# Swapping residues in a minibinder against a ribbon-helix-helix protein

The target is a ribbon-helix-helix domain-containing protein from Campylobacterota.

Target sequence: MDLIISIKGVRIKAKRLDNEFYEFIKEDLAKSGVDFNRDNSVEAIFTAYLRLAAKVHDYDKEIENIINEIES

Starting minibinder: MSSSSSSSSSRRRRRRRRILRMRRAYKAKLEQFREVLALFLGENDGDDDDDDDTKEIIREAIELMLELKQITYEMMKML

Folding the sequences together gives this model.
């Protein structure tokens, strides 16, 4: 599967995506306001950044749970 | 007895090391993304428009975002 993202006139094509990843990333980027049928504003990429930064805390929490389970 | 436990413990330690490496890679890439976005905001402060430097910054930002999404997807499958 190929995914095209256009932001402020910059077009990036992600080629040969695995189908499962393609569905994942389309859904997730839509939450940042990305529309795959038009050029997007830079606001979409800043929103994507904020969402990625927020996941750091989620991952740290999940990883600590795994580490604690292994160490017991 | 210990040989069975040793094999199971070895697999869990390898998974732990991989997860910790992926977290470290995610945080490093996120910092690069932040730095690129900060550079974009500095470039866009004045009368700088859609010149080649600004478009290259946006290109790098999109590529970093896609790499981070790939790591997020891989971590989702492991965690």
């Amino acid at each position: 599967m190929d995914l095209i993202i256009s932001i402020k006139g910059v077009r990036i094509k992600a080629k040969r995506l695995d189908n499962e990843f393609y569905e994942f990333i389309k859904e997730d980027l839509a939450k940042s306001g990305v529309d795959f049928n038009r050029d997007n504003s830079v606001e979409a990429i800043f929103t994507a950044y904020l969402r990625l930064a927020a996941k750091v805390h989620d991952y740290d929490k999940e990883i600590e749970n795994i580490i604690n389970e292994i160490e017991s | 007895m210990s040989s069975s436990s040793s094999s199971s413990s070895s697999r869990r330690r390898r998974r732990r090391r991989r997860i910790l490496r992926m977290r470290r890679a995610y945080k490093a890439k996120l910092e690069q993304f932040r730095e690129v976005l900060a550079l974009f905001l500095g470039e866009n402060d004045g009368d700088d428009d859609d010149d080649d430097d600004t478009k290259e910054i946006i290109r790098e930002a999109i590529e970093l975002m896609l790499e981070l999404k790939q790591i997020t997807y891989e971590m989702m499958k492991m965690l």

All structures and changes in binding here are computed, not measured.

Q: Is binding worse or better with the binder swaps p.Leu41Ala and p.Met75Gly?

A: Worse, as predicted against the starting template. Leu41, in the binder's first helix, rests on target Phe46, a contact alanine loses. In the second helix, Gly75 trades methionine's packing on target Tyr59 for a backbone hydrogen bond. Lost hydrophobic surface at either site could be responsible, and glycine may also loosen the helix.

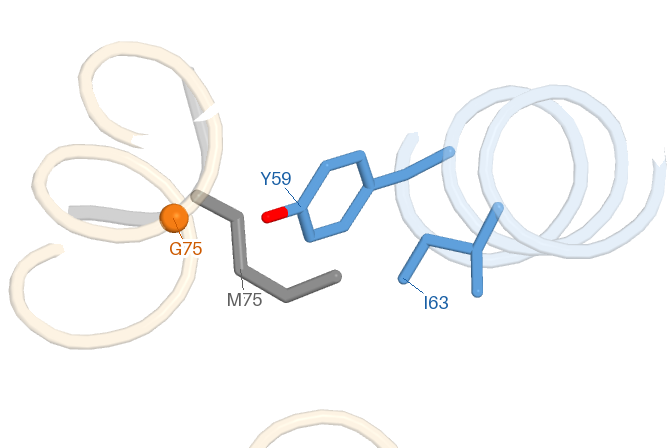
The p.Met75Gly swap near target Tyr59 and Ile63, with the old side chain gray, the new residue orange and target residues blue. The close-ups each come from a single predicted structure, whose polar contacts are dashed; only those that persist from model to model count as bonds in the text.

Q: How would you describe the impact of p.Arg23Phe and p.Lys69Glu on binding?

A: Positive, by prediction, and this mutant becomes the template. Binder position 23 gives up a salt bridge to target Asp60 but lays a ring against Tyr59, Asp60 and Ile63, plausibly suiting that largely nonpolar patch. Binder Glu69 still touches target Ile25 and Leu29, but faces Asp28 with a like charge where lysine formed a salt bridge. Phe23 seems the likelier benefit, though neither swap is isolated.

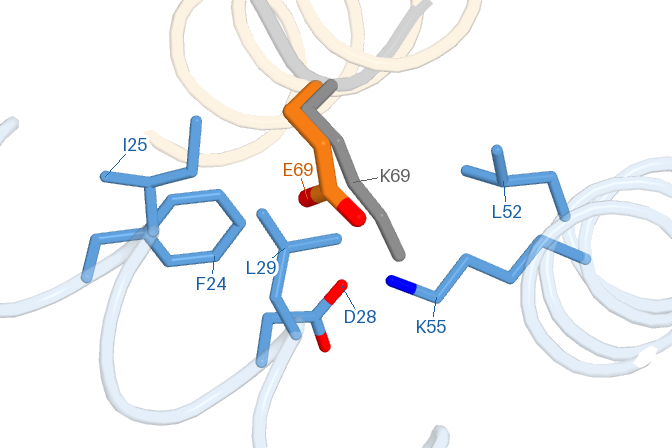
The p.Lys69Glu swap near target Ile25, Asp28 and Leu29.

Q: Would p.Arg16Leu and p.Tyr73Phe be worth keeping for binding purposes?

A: Yes, predicted binding improves, and both join the template. Early in the first helix, Arg16 touches only target Ile70, whereas leucine reaches Ile66, Ile67 and Ile70, a natural match for an aliphatic side chain. Binder Phe73 loses the hydrogen bond to target Glu20 but stays against Glu20, Phe21 and Phe24. Better hydrophobic matching at either site may explain the gain.

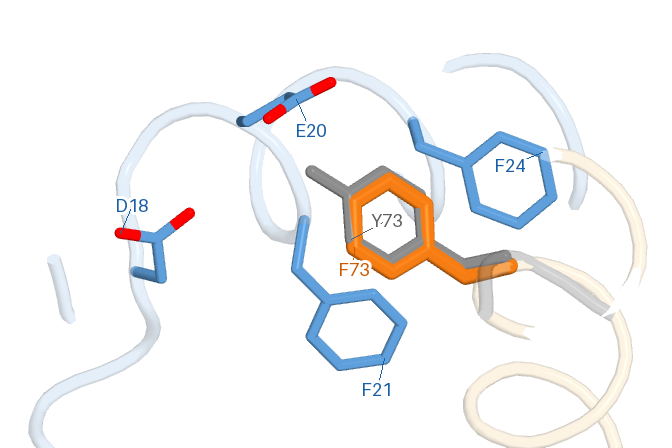
The p.Tyr73Phe swap beside target Glu20, Phe21 and Phe24.

Q: Any binding penalty from p.Phe40Tyr and p.Gln70Arg?

A: None is predicted, and no bonus either, so the template stays. Binder Tyr40 keeps the ring's contacts with target Val42 and Phe46 and adds a hydrogen bond to Lys8. Binder Arg70 lies on target Phe21, as glutamine does.

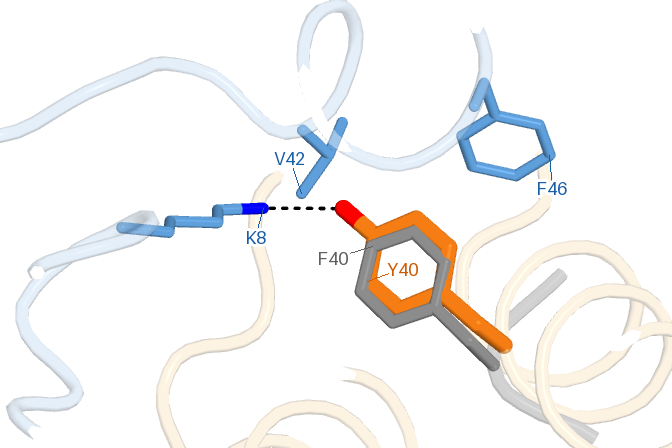
The p.Phe40Tyr swap with target Lys8, Val42 and Phe46.

Q: Is the mutant with p.Phe40Tyr and p.Met76Asp a poorer binder than the template?

A: No, it is modelled as equivalent and is not adopted. Binder Tyr40 again bonds to target Lys8, while binder Asp76 exchanges packing on target Phe24 for a hydrogen bond to Tyr59. Such bonds may only repay the cost of taking polar groups out of water.

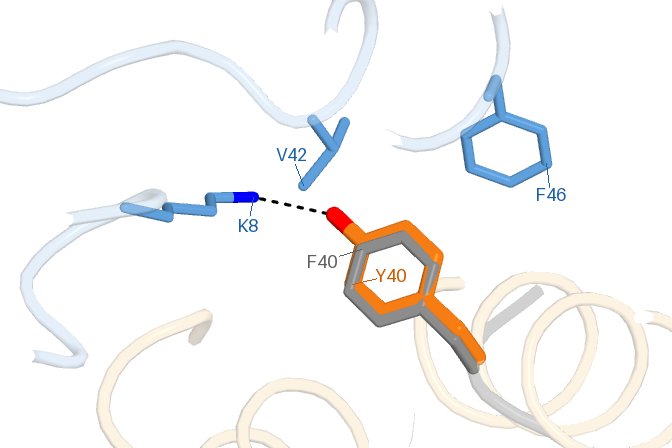
Target Lys8, Val42 and Phe46 around p.Phe40Tyr.

Q: Rate p.Leu30Phe with p.Phe73Tyr: helps, hurts, or neutral?

A: Hurts predicted binding. Midway along the binder's first helix, Phe30 adds target Val56 to leucine's contacts with Tyr49, Leu52 and Ala53. Binder Tyr73 regains its bond to target Glu20. Farther off, binder Leu16 and Ile19 lose target Ile67 and Ile63, respectively. The bulkier ring may displace the helix, or the restored hydroxyl may be unfavorable.

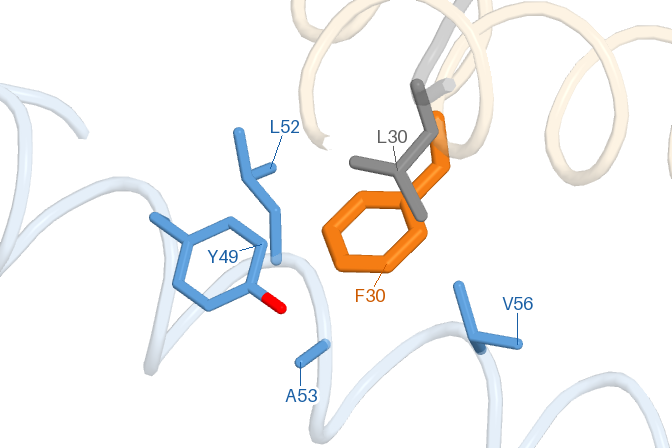
The p.Leu30Phe swap among target Tyr49, Leu52, Ala53 and Val56.

Q: Is binding worse or better with p.Phe33Leu and p.Lys55Asn?

A: Worse, according to the prediction. Binder Phe33 spans target Ile45 and Tyr49, but the smaller leucine reaches only Tyr49. Asn55, early in the second helix, keeps lysine's contact with target Val10, making the lost ring the likelier cause.

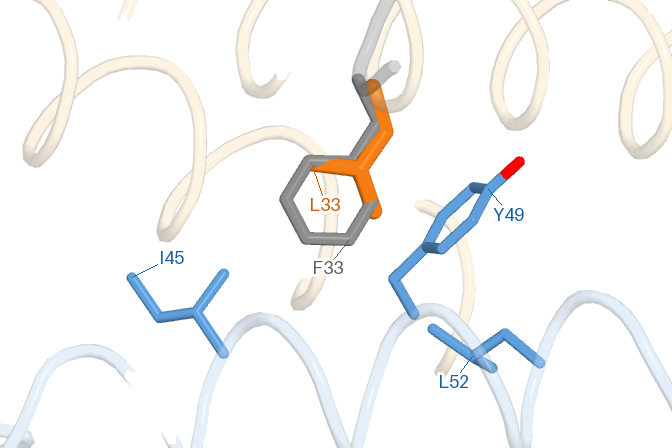
The p.Phe33Leu swap near target Ile45, Tyr49 and Leu52.

Q: How would you describe the impact of p.Tyr26Phe and p.Phe33Leu?

A: Negative, as computed. Binder Tyr26 hydrogen-bonds to the backbone of target Leu52. Phenylalanine still lies against target Leu52 and Val56, but loses that bond and the contact with Tyr59. Binder Leu33 again misses target Ile45, so both swaps may contribute.

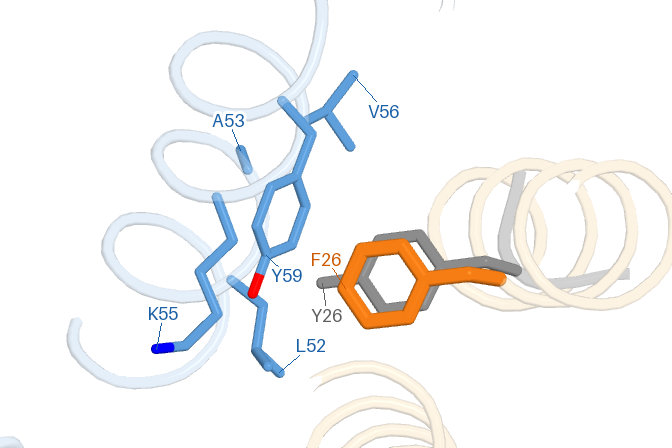
The p.Tyr26Phe swap beside target Leu52, Val56 and Tyr59.

Q: Would p.Tyr26Phe and p.Arg59His be worth keeping?

A: No, predicted binding declines. Binder His59 preserves arginine's contacts with Val10 and Ile12 on a target strand, while binder Phe26 again lacks the backbone bond. With both Phe26 mutants faring worse, the tyrosine hydroxyl probably matters, perhaps by holding the ring in place.

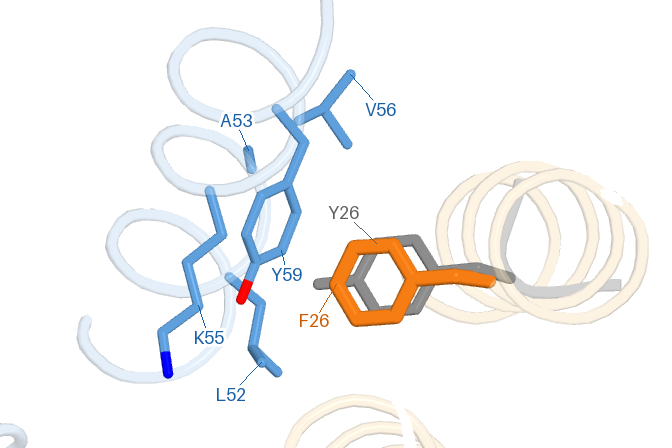
Target Leu52, Val56 and Tyr59 around p.Tyr26Phe.

Q: Any binding penalty from p.Leu66Ile and p.Gln70Arg?

A: Neither penalty nor bonus is predicted, and neither swap is kept. Binder Ile66 retains target Ile5 and adds Ile25, and binder Arg70 stays on target Phe21. Either aliphatic shape seems to fit position 66.

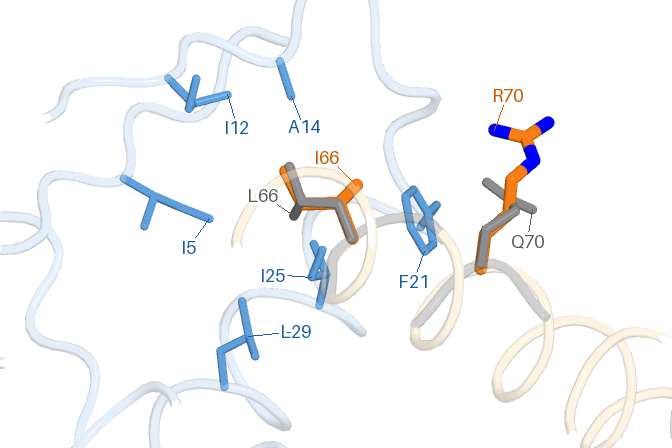
The p.Leu66Ile and p.Gln70Arg swaps near target Ile5, Phe21 and Ile25.

Q: Is the mutant with p.Lys55Asn and p.Gln70Arg a poorer binder than the template?

A: No, it is predicted to be equivalent, and the template stands. Binder Asn55 keeps target Val10, and binder Arg70 now forms a salt bridge with target Asp18, without evident benefit. Tolerance of Asn55 here suggests that Leu33 causes the decline when those two are paired.

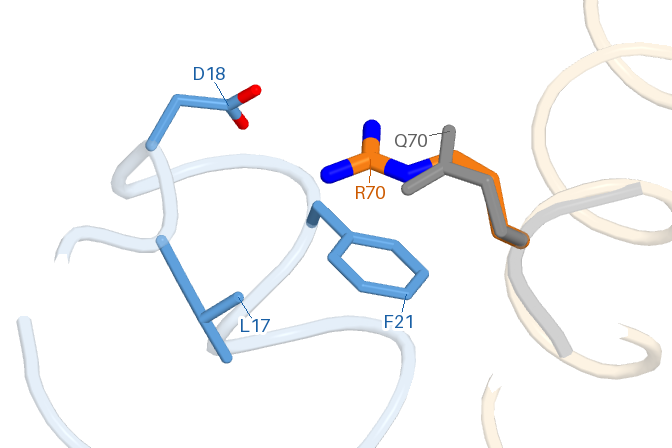
The p.Gln70Arg swap beside target Leu17, Asp18 and Phe21.

Q: Rate p.Arg34Ala with p.Gln70Arg: helps, hurts, or neutral?

A: Neutral in the prediction, so neither is adopted. Even alanine at binder position 34 touches target Tyr49, suggesting that arginine's long, charged end adds little. Binder Arg70 again rests on target Phe21.

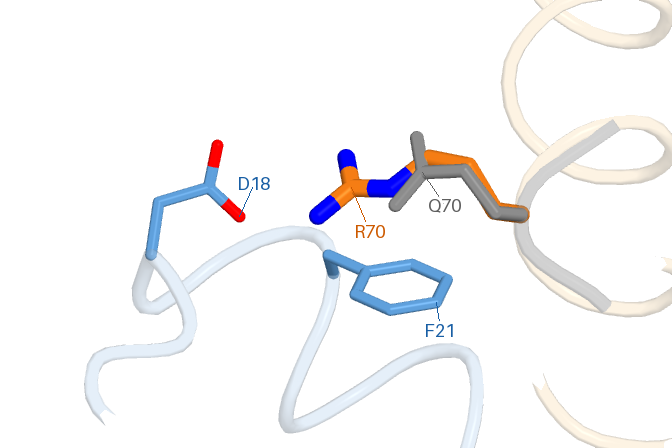
The p.Gln70Arg swap with target Asp18 and Phe21.

Q: Is binding worse or better with p.Leu41Val and p.Ile62Val?

A: Worse, as modelled. Binder Val41 still meets target Phe46. Binder Ile62, however, nestles among Ile5, Ile7, Val10 and Ile12 of the target's strands, and valine retains only Ile12. Underfilling this hydrophobic cluster is the likelier cause, though Val41 may share the blame.

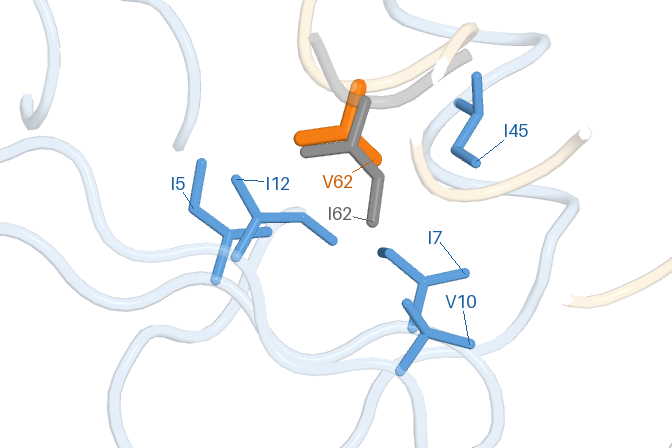
The p.Ile62Val swap among target Ile5, Ile7, Val10 and Ile12.

Q: How would you describe the impact of p.Arg12Ala and p.Leu68Ile?

A: Negligible, by prediction, leaving the template unchanged. Binder Ala12 still touches target Ile70, and binder Ile68 still touches target Leu52. Neither contact appears to require the original side chain.

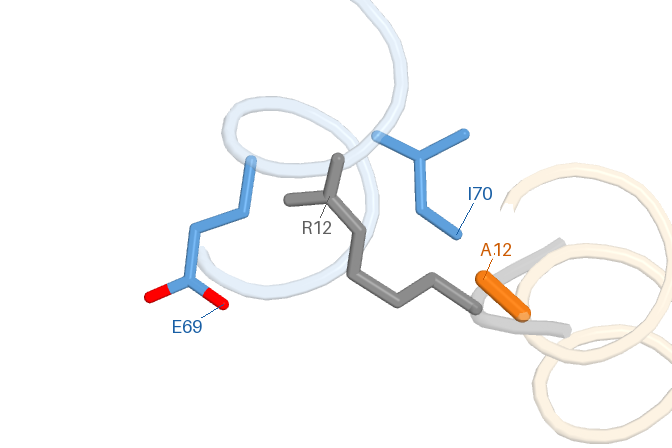
The p.Arg12Ala swap near target Glu69 and Ile70.

Q: Would p.Thr72Gly and p.Met76Asp be worth keeping?

A: Not especially; predicted binding barely changes, and both are set aside. Binder Thr72 lies against target Phe24 and Lys55, and binder Met76 against that same Phe24. Both replacements instead hydrogen-bond to target Tyr59, glycine through its backbone. The new bonds may offset the lost packing.

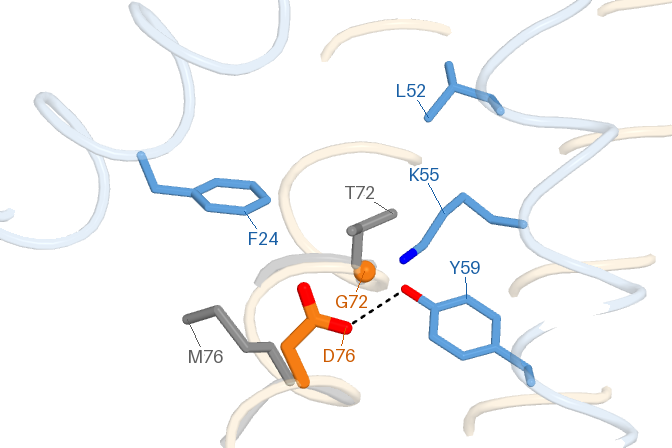
The p.Thr72Gly and p.Met76Asp swaps near target Phe24, Lys55 and Tyr59.

Q: Any binding penalty from p.Phe33Tyr and p.Lys55Glu?

A: None is computed, nor any bonus, so the template stays. Binder Tyr33 packs against target Tyr49 and Leu52 and hydrogen-bonds to the backbone of Ile45, so either aromatic ring seems to offer the reach leucine lacks. Binder Glu55 keeps target Val10 despite the reversed charge, though Asp49 in the binder's loop loses its salt bridge to target Lys8.

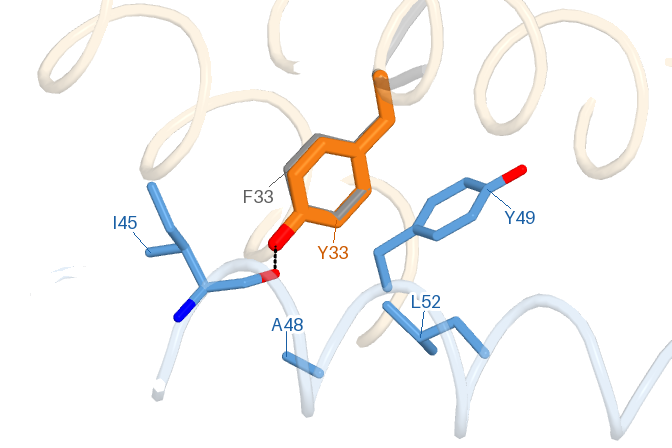
The p.Phe33Tyr swap among target Ile45, Ala48, Tyr49 and Leu52.

Q: Is the mutant with p.Arg34Trp and p.Gln70Ile a poorer binder than the template?

A: No, it is expected to bind about equally and is not kept. Binder Trp34 covers target Phe46 as well as Tyr49, and binder Ile70 stays on target Phe21. Both positions seem to accept very different side chains.

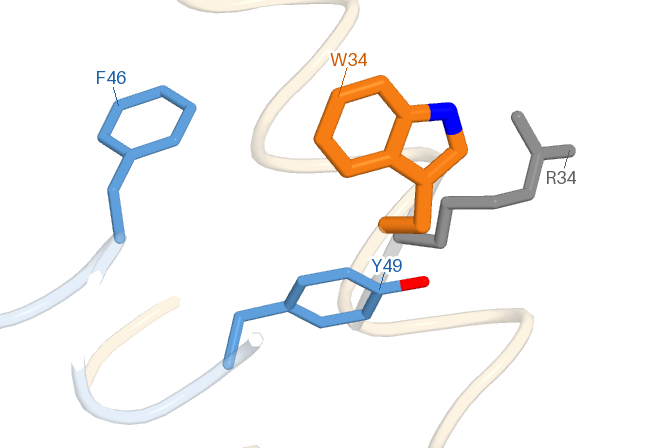
The p.Arg34Trp swap beside target Phe46 and Tyr49.

Q: Rate p.Leu68Phe with p.Glu69Leu: helps, hurts, or neutral?

A: Hurts, with a large predicted loss. Binder Leu69 removes the like charge beside target Asp28 and gains Phe24, while binder Phe68 remains on target Leu52. These local contacts do not explain the drop. However, binder Tyr26 loses both its packing and its hydrogen bond with target Leu52, so the larger ring at 68 may crowd it out. A cost from Leu69 cannot be excluded.

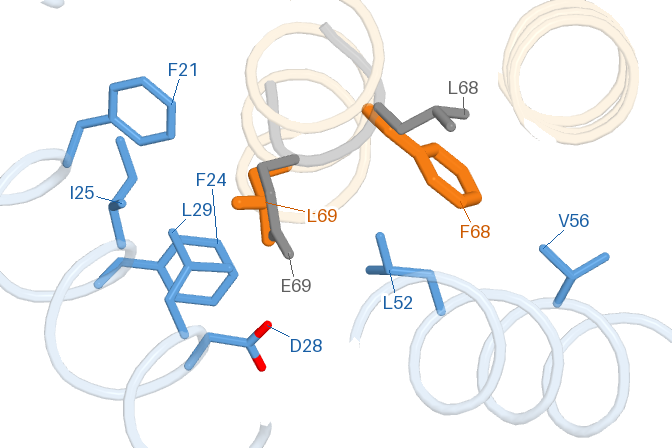
The p.Leu68Phe and p.Glu69Leu swaps near target Phe24, Asp28, Leu29 and Leu52.

The best design carries p.Arg16Leu, p.Arg23Phe, p.Lys69Glu and p.Tyr73Phe, and is predicted to bind far better than the start.

Final sequence: MSSSSSSSSSRRRRRLRRILRMFRAYKAKLEQFREVLALFLGENDGDDDDDDDTKEIIREAIELMLELEQITFEMMKML

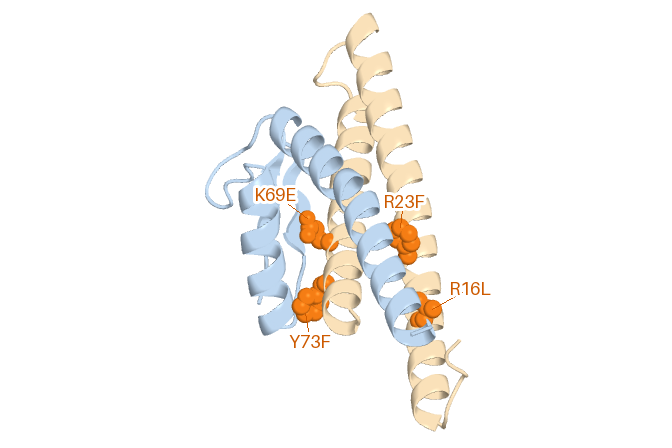
The final complex, with the target pale blue, the binder pale orange and side chains that differ from the start as orange spheres.

For this target, the predictions favor a closely fitted hydrophobic face across both binder helices, although paired swaps make each position's role an inference. On the first helix, they favor nonpolar Leu16 and Phe23 along the target's stretch from Tyr59 to Ile70, Tyr26 bonded to the backbone of target Leu52, and an aromatic ring at 33. On the second, they favor Ile62 against the target's strands and Phe73 against target Phe21 and Phe24. Binder Glu69 is carried along without separate evidence of benefit.

Binder positions 12, 34, 55, 70 and 76 appear tolerant, and added polar contacts bring no evident gain. The predictions argue against shrinking binder residues 33, 41, 62 or 75, removing the hydroxyl at 26, or replacing the leucines at 30 and 68 with phenylalanine, where space around target Leu52 seems limited.